The phosphorylation site of HPr, a phosphocarrier protein of the bacterial phosphotransferase system, posed a problem of mixed chemistry. Nonpolar helical side chains lay beside charged and polar groups on strands and loops, and a binder had to cover the former without leaving the latter buried and unpaired. All structures and binding outcomes described here were predicted by computation, and none came from an assay.

The target sequence was: MTTEKILLASVNDVKDFVSAVTTANCDIDIAADRYVIDAKSIMGIFSLDLSKPLELRINSSDANEVDAVRQKISKFIIKD

The starting antibody Fv was: VH: QVQLVQSGGEVKKPGASVKVSCKASGYTFTNYFISWVRQAPGQGLEWMGWIRPKYGFANYEQKFQGRVTMTTDTSTGTAYMELRSLTSDDTAVYYCARLDGYFLSAVDVEPEVVWGQGTTVTVSS VL: DIQLTQSPDSLAVSLGERATINCKSSQSLYFSGNKKNLLAWYQQKPGQPPKLLIYWASTRASGVPDRFSGSGSGTDFTLTISSLQAEDVAVYYCQQLWSDPITFGGGTKVDIK

The two are predicted to dock like this:
Amino acid sequence: MTTEKILLASVNDVKDFVSAVTTANCDIDIAADRYVIDAKSIMGIFSLDLSKPLELRINSSDANEVDAVRQKISKFIIKD
Amino acid sequence: QVQLVQSGGEVKKPGASVKVSCKASGYTFTNYFISWVRQAPGQGLEWMGWIRPKYGFANYEQKFQGRVTMTTDTSTGTAYMELRSLTSDDTAVYYCARLDGYFLSAVDVEPEVVWGQGTTVTVSS
Amino acid sequence: DIQLTQSPDSLAVSLGERATINCKSSQSLYFSGNKKNLLAWYQQKPGQPPKLLIYWASTRASGVPDRFSGSGSGTDFTLTISSLQAEDVAVYYCQQLWSDPITFGGGTKVDIK
Repeated sequence: MTTEKILLASVNDVKDFVSAVTTANCDIDIAADRYVIDAKSIMGIFSLDLSKPLELRINSSDANEVDAVRQKISKFIIKD
Repeated sequence: QVQLVQSGGEVKKPGASVKVSCKASGYTFTNYFISWVRQAPGQGLEWMGWIRPKYGFANYEQKFQGRVTMTTDTSTGTAYMELRSLTSDDTAVYYCARLDGYFLSAVDVEPEVVWGQGTTVTVSS
Repeated sequence: DIQLTQSPDSLAVSLGERATINCKSSQSLYFSGNKKNLLAWYQQKPGQPPKLLIYWASTRASGVPDRFSGSGSGTDFTLTISSLQAEDVAVYYCQQLWSDPITFGGGTKVDIK
């Protein structure tokens, strides 16, 4: 499992993010506070507090698959 | 105490529009979805769509796409549903409801599912 | 879209006897993220909005009598009223919140025999 910190600052960010992750063959979750949701669920994402960074969980042990997901969502990833 | 209070019943002619209001109280209005659900006489519950006030995003069931508009006024905590081009098949009780959020909790938190009292819309010639 | 099929459409049960209502989903409602089945049961009496009875398939909402119980997982769910009372005459609906569009079962009317 690979984790990333992301920010989805607008409705358009959410739409673009969901479109990107929906093409992935692996399960992808978002954790925020006490919630864990399917990153492919637009209703699930809109349930969260999007003003805060979110923990993205890419549930794959295949480095190529993980890198493909990271490339698709790169604009949402927050650098520490 | 969470409450959803709807506008009064309406009688409409075919081809007209109706706009039903839903006044929310007892919670932070922007934190929760408002769903709209209707029930024709003697029939089951039919979900029409939801709106997320915090983000200004609405999603409609395909059957109603193009005929329905859901909006909110966050300053008054009020949700609205407008249904256009009415036919007799639109005669129903229309509910607003808070149906969301609690299903996704990772801890045991009881939901506050709340329904408005319903608004009867009758469409007749 | 997730279809919910309730059976039976109606049933009549003697006071104090068991009522059993089934709900079948066209796809699994088990969510691995929180390990819950995303299904609810509602009771609706004439002239009233629906009232939540059961959430997460088997958890009773506050104030709901313990004669109401929910069971099942995945695609097959059951609402049981262990000892029917006069005030339990109503229409019962299952509902999923797995994905939009939100969908309901067709309802089951429960009457006293």

Numbering ran sequentially along each chain rather than by an antibody scheme. Binder residues are marked heavy or light, and all others belong to the target. Each candidate was made from the incumbent, the best design at that point, and compared with it.

The first candidate changed heavy Y to H at position 55, in CDR-H2, and its predicted engagement with the target faded. The tyrosine had packed against target F46 and L50 and hydrogen-bonded to the backbone of loop residues L48 and L50. Histidine is shorter and more polar, but the variant could not be placed reliably, so the cause remained uncertain. The starting design was kept.

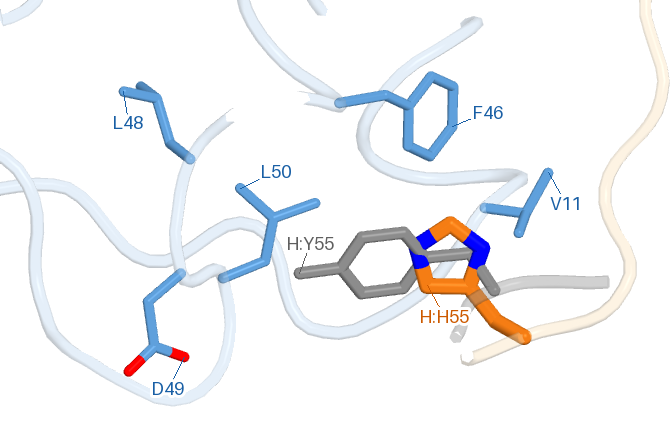
Heavy Y to H at position 55 is shown near target F46, L48 and L50, with the old side chain gray, the new one orange and target residues blue. Dashes in these pictures mark polar contacts in a single prediction; a bond that most other predictions lack is treated as absent in the text.

With the incumbent as the baseline, heavy F to L at position 57, also in CDR-H2, lowered predicted affinity. The phenylalanine had lain against the helical target residues V11, K15, I42 and F46. No dependable binding geometry emerged for the variant, although leucine plausibly covered this broad patch less well than a flat ring. The replacement was discarded.

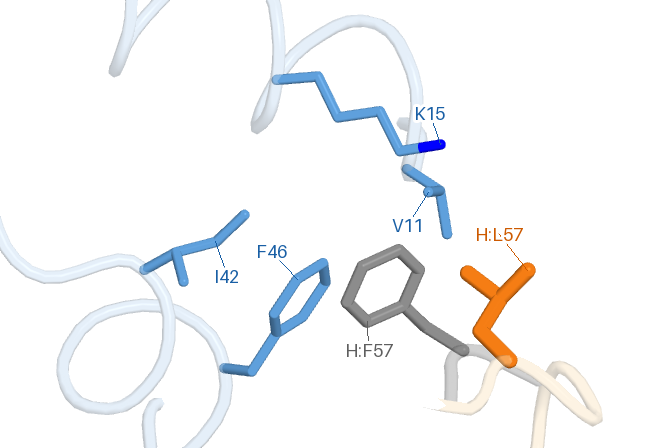
Heavy F to L at position 57 is laid onto the earlier design's pose, beside target V11, K15, I42 and F46.

A candidate combining heavy R to Y at position 52 with heavy L to F at position 104 was predicted to bind less tightly than the incumbent. Heavy R52, in CDR-H2, had hydrogen-bonded to the target F46 backbone, while heavy L104, in CDR-H3, had rested on strand residues Y35 and I37. Both replacements introduced rigid rings, but the resulting complex was too uncertain to implicate either, and neither was retained.

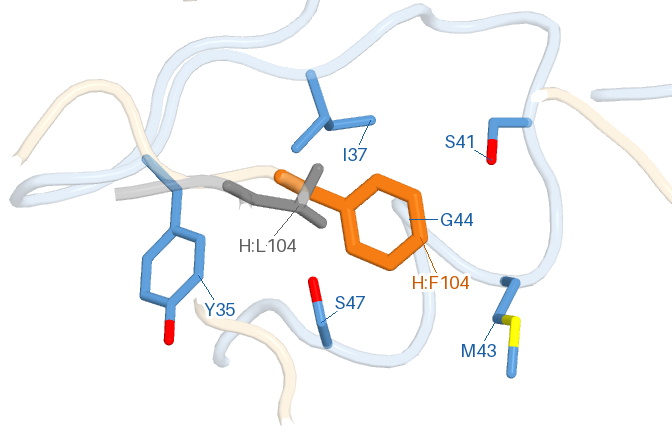
Heavy L to F at position 104 is shown with target Y35, I37 and M43.

Heavy S to M at position 105, together with light D to Y at position 100, was classed as affinity-reducing in the prediction. The serine, in CDR-H3, had packed on target Y35, and the aspartate, in CDR-L3, had only grazed I42 and M43. Both new side chains were bulkier, but without a trustworthy model of the complex, crowding could only be conjectured. The incumbent stood.

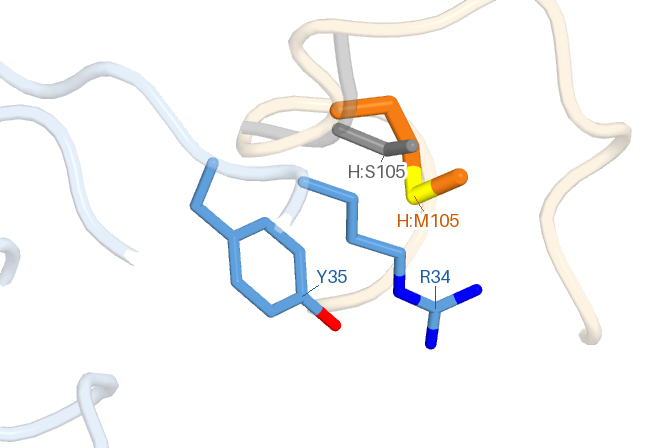
Heavy S to M at position 105 is shown beside target R34 and Y35.

Following light W to R at position 98, in CDR-L3, predicted affinity increased. The tryptophan had made no persistent contact, whereas the arginine formed a salt bridge with D38 on a target strand. Nearby, light D100 gained hydrogen bonds to target S41 and the M43 backbone. A long, positively charged side chain apparently suited the target carboxylate and may have helped seat the loop. This candidate became the incumbent.

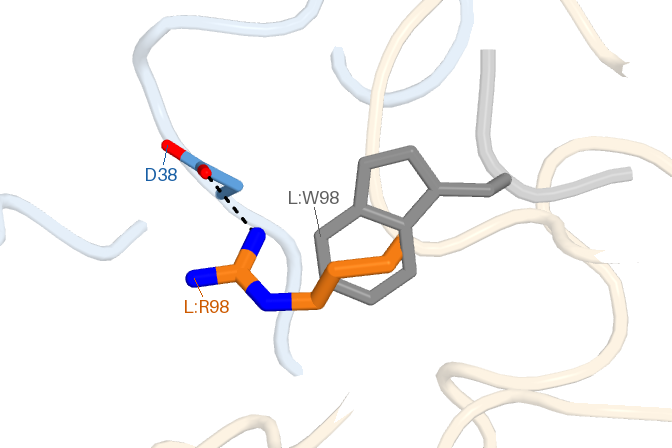
Light W to R at position 98 is shown with target D38.

For heavy V to S at position 107 combined with light P to Y at position 101, the computed consequence for complex formation was a gain. The valine, in CDR-H3, had packed on target R34 and Y35 and shared a backbone-to-backbone hydrogen bond with R34. The serine hydrogen-bonded to R34, a reasonable pairing for a small polar residue. Light position 101, in CDR-L3, had no steady contact in either form.

Elsewhere, heavy F103 reached target M43, heavy A106 reached V36 and light D100 packed on I42, while light I102 left M43. These shifts suggested that the loops had resettled, but the credit could not be divided. Both replacements were carried forward.

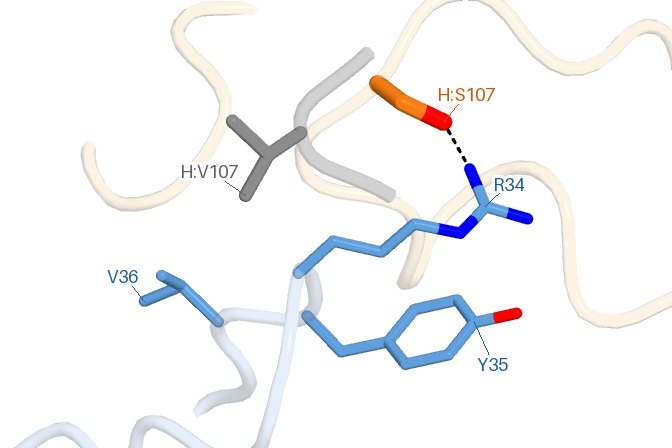
Heavy V to S at position 107 is shown with target R34, Y35 and V36.

When heavy Y to I at position 55 accompanied light D to Y at position 100, modelled engagement weakened. The isoleucine lost the tyrosine's hydrogen bonds and only brushed target F46 and L48. Light D100 had hydrogen-bonded to S41 and the backbone of I42 and M43, whereas light Y100 packed on I37, D38, S41 and G44 and bonded to the D38 backbone.

The binder also shifted on the target. Heavy F33 lost M43 and F46, and heavy W50 lost M43, which heavy F57 and heavy N59 now contacted, while heavy R52 bonded to the S47 backbone. The new contacts apparently did not repay the old, and both replacements were dropped.

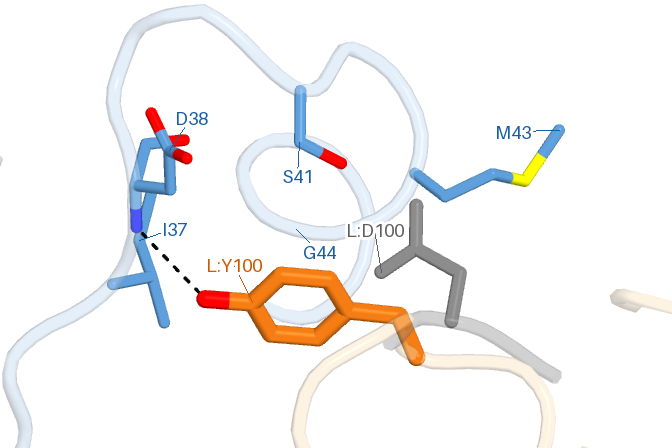
Light D to Y at position 100 is shown near target I37, D38, S41 and G44, with the old binder laid onto the new pose.

Relative to the incumbent, heavy Y to N at position 55 with heavy S to D at position 107 kept predicted affinity near baseline. The asparagine packed on target V11 in place of the tyrosine's contacts with F46, L48 and L50. The aspartate made no lasting contact, despite a charge complementary to R34. Light L97 gained M43, and heavy A106 lost V36. The contacts did not explain why these losses were tolerated, but heavy Y55 was evidently not indispensable in this combination. The incumbent remained.

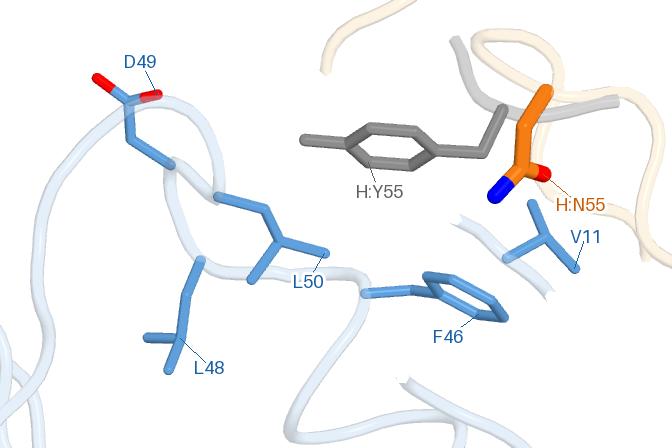
Heavy Y to N at position 55 is shown with target V11, F46, L48 and L50.

Taken alone, heavy L to F at position 99, in CDR-H3, was expected to bind about as tightly as the incumbent. Neither side chain engaged the target consistently. Heavy Y102 gained packing on target Y35, while heavy F103 lost M43 and heavy A106 lost V36, suggesting a rearrangement without net benefit. The leucine was kept.

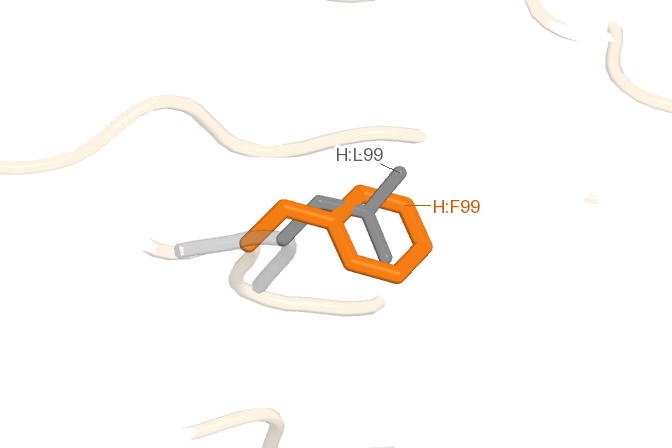
Heavy L to F at position 99 is shown, with no target residue close enough to be drawn.

Heavy R to Q at position 52 was computed to be essentially affinity-neutral. Glutamine preserved the hydrogen bond to the target F46 backbone and added packing on that residue, and light L97 picked up M43. A neutral amide thus seemed to serve as well as a positive charge. The replacement was not adopted at this step.

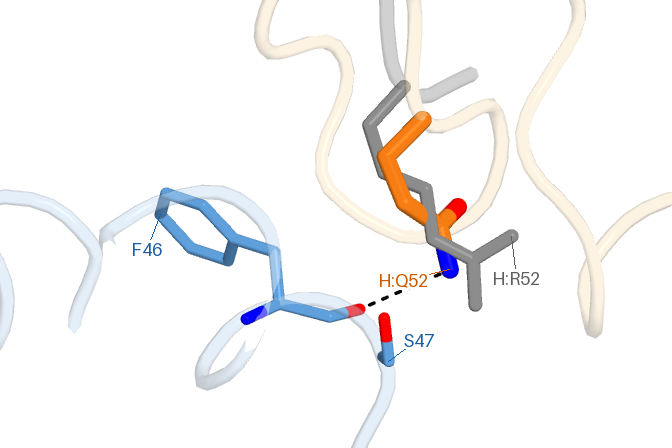
Heavy R to Q at position 52 is shown beside target F46 and S47.

After light F to L at position 31 and light S to A at position 32, both in CDR-L1, predicted affinity was roughly maintained. The leucine kept the phenylalanine's contacts with target I37 and D38 but gave up V36, which light N34 took over. The alanine lost only a marginal contact with D27. This strand surface appeared to accept a smaller hydrophobic partner, but the incumbent was unchanged.

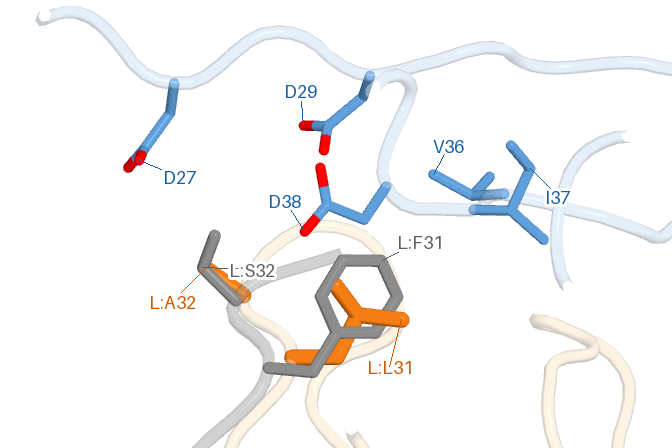
Light F to L at position 31 and light S to A at position 32 are shown with target D27, V36, I37 and D38.

Pairing heavy S to L at position 105 with light D to H at position 100 produced a predicted loss in complex formation. Although larger, the leucine only skimmed target R34 and Y35, where the serine had packed on Y35. The histidine still packed on S41 and I42 and bonded to the backbone of K40 and I42, but lacked the aspartate's bonds to S41 and M43. Heavy F57 also lost V11. Either replacement could have been responsible, and neither was kept.

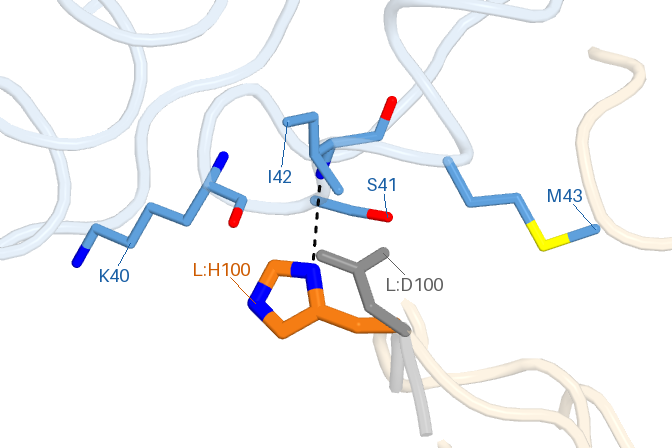
Light D to H at position 100 is shown with target K40, S41, I42 and M43.

With heavy R to Q at position 52 and heavy Y to N at position 102, predicted engagement intensified greatly. The glutamine again packed on target F46 and bonded to its backbone. The asparagine, in CDR-H3, made only slight contact with Y35, where the tyrosine had had no steady partner. Heavy W50 gained I42, heavy S107 gained Y35, and heavy L104 succeeded heavy F103 on M43.

Because the glutamine alone had been neutral, the gain pointed to heavy N102, either by itself or in concert with heavy Q52. Removing a bulky ring may have let CDR-H3 settle more favorably. This candidate became the incumbent.

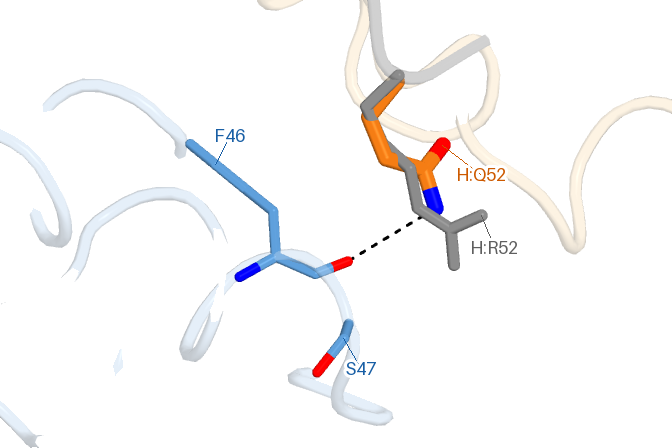
Heavy R to Q at position 52 is shown with target F46 and S47.

Against that baseline, heavy Y to F at position 55 with light D to E at position 100 lowered computed affinity. The phenylalanine packed on target V11, F46 and L50 but, lacking a hydroxyl, no longer bonded to the loop backbone. The glutamate retained packing on I42 and none of the aspartate's hydrogen bonds, suggesting that charge alone was insufficient without the right length. The two effects could not be separated, and both replacements were rejected.

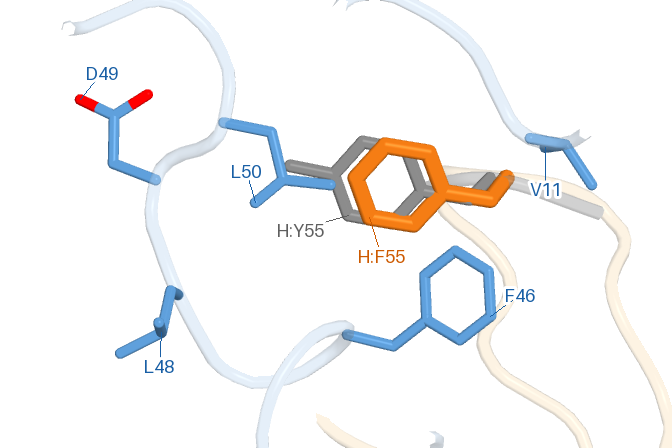
Heavy Y to F at position 55 is shown near target V11, F46, L48 and L50.

A candidate carrying heavy F to V at position 33 and heavy W to L at position 50 was predicted to bind far less tightly. In CDR-H1, the valine lost the phenylalanine's packing on target M43, F46 and S47. In CDR-H2, the leucine kept M43 but not the tryptophan's contact with I42. Heavy F57 lost K15, heavy L104 lost M43 and heavy S107 lost Y35.

New hydrogen bonds, from heavy N102 to target R34 and between the backbones of heavy L104 and target V36, did not compensate, nor did heavy L104 packing on I37. Shrinking both aromatics probably left the hydrophobic helix poorly covered. The incumbent was retained.

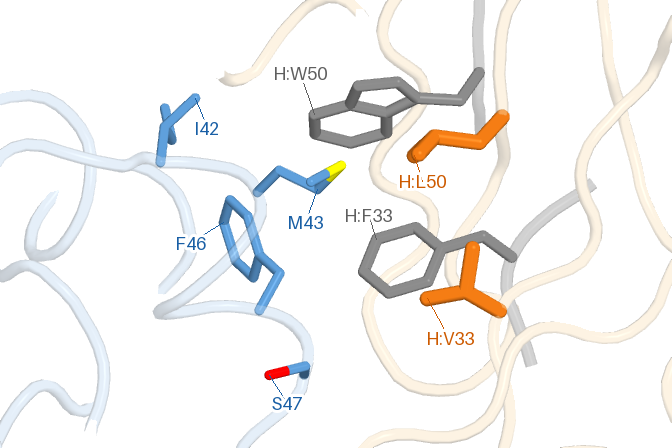
Heavy F to V at position 33 and heavy W to L at position 50 are shown with target I42, M43, F46 and S47.

The best design overall therefore carried heavy Q52, heavy N102, heavy S107, light R98 and light Y101. It was predicted to bind far better than the start, with a confidently modelled interface.

Its sequence was: VH: QVQLVQSGGEVKKPGASVKVSCKASGYTFTNYFISWVRQAPGQGLEWMGWIQPKYGFANYEQKFQGRVTMTTDTSTGTAYMELRSLTSDDTAVYYCARLDGNFLSASDVEPEVVWGQGTTVTVSS VL: DIQLTQSPDSLAVSLGERATINCKSSQSLYFSGNKKNLLAWYQQKPGQPPKLLIYWASTRASGVPDRFSGSGSGTDFTLTISSLQAEDVAVYYCQQLRSDYITFGGGTKVDIK

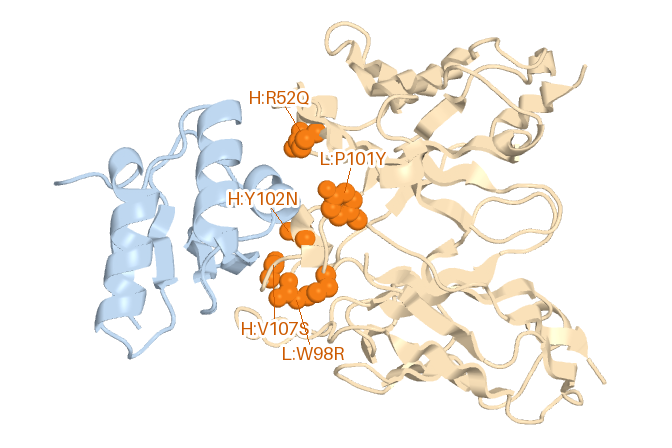
The whole final complex is shown with the target pale blue, the binder pale orange and side chains differing from the start as orange spheres.

For this target, the predictions favored large aromatics at heavy positions 33, 50 and 57 over the helical surface of I42, M43 and F46, with heavy L104 and light I102 also covering M43. Around that patch, they favored an arginine at light position 98 for target D38 and a short carboxylate at light position 100 for S41 and the adjoining backbone. Every replacement of light D100 fared worse, although each came with a second change. Heavy position 52 accepted either glutamine or arginine as a donor to the F46 backbone. Tyrosine was a sound choice at heavy position 55, bonding to the L48 and L50 backbone, though asparagine was tolerated in one pairing.

Along the target strands, the predictions favored small polar residues at heavy positions 102, 105 and 107 near Y35, on evidence from paired replacements, and accepted phenylalanine or leucine at light position 31. They argued against shrinking the central aromatics, against histidine at heavy position 55, and, more tentatively, against enlarging heavy S105 or light D100.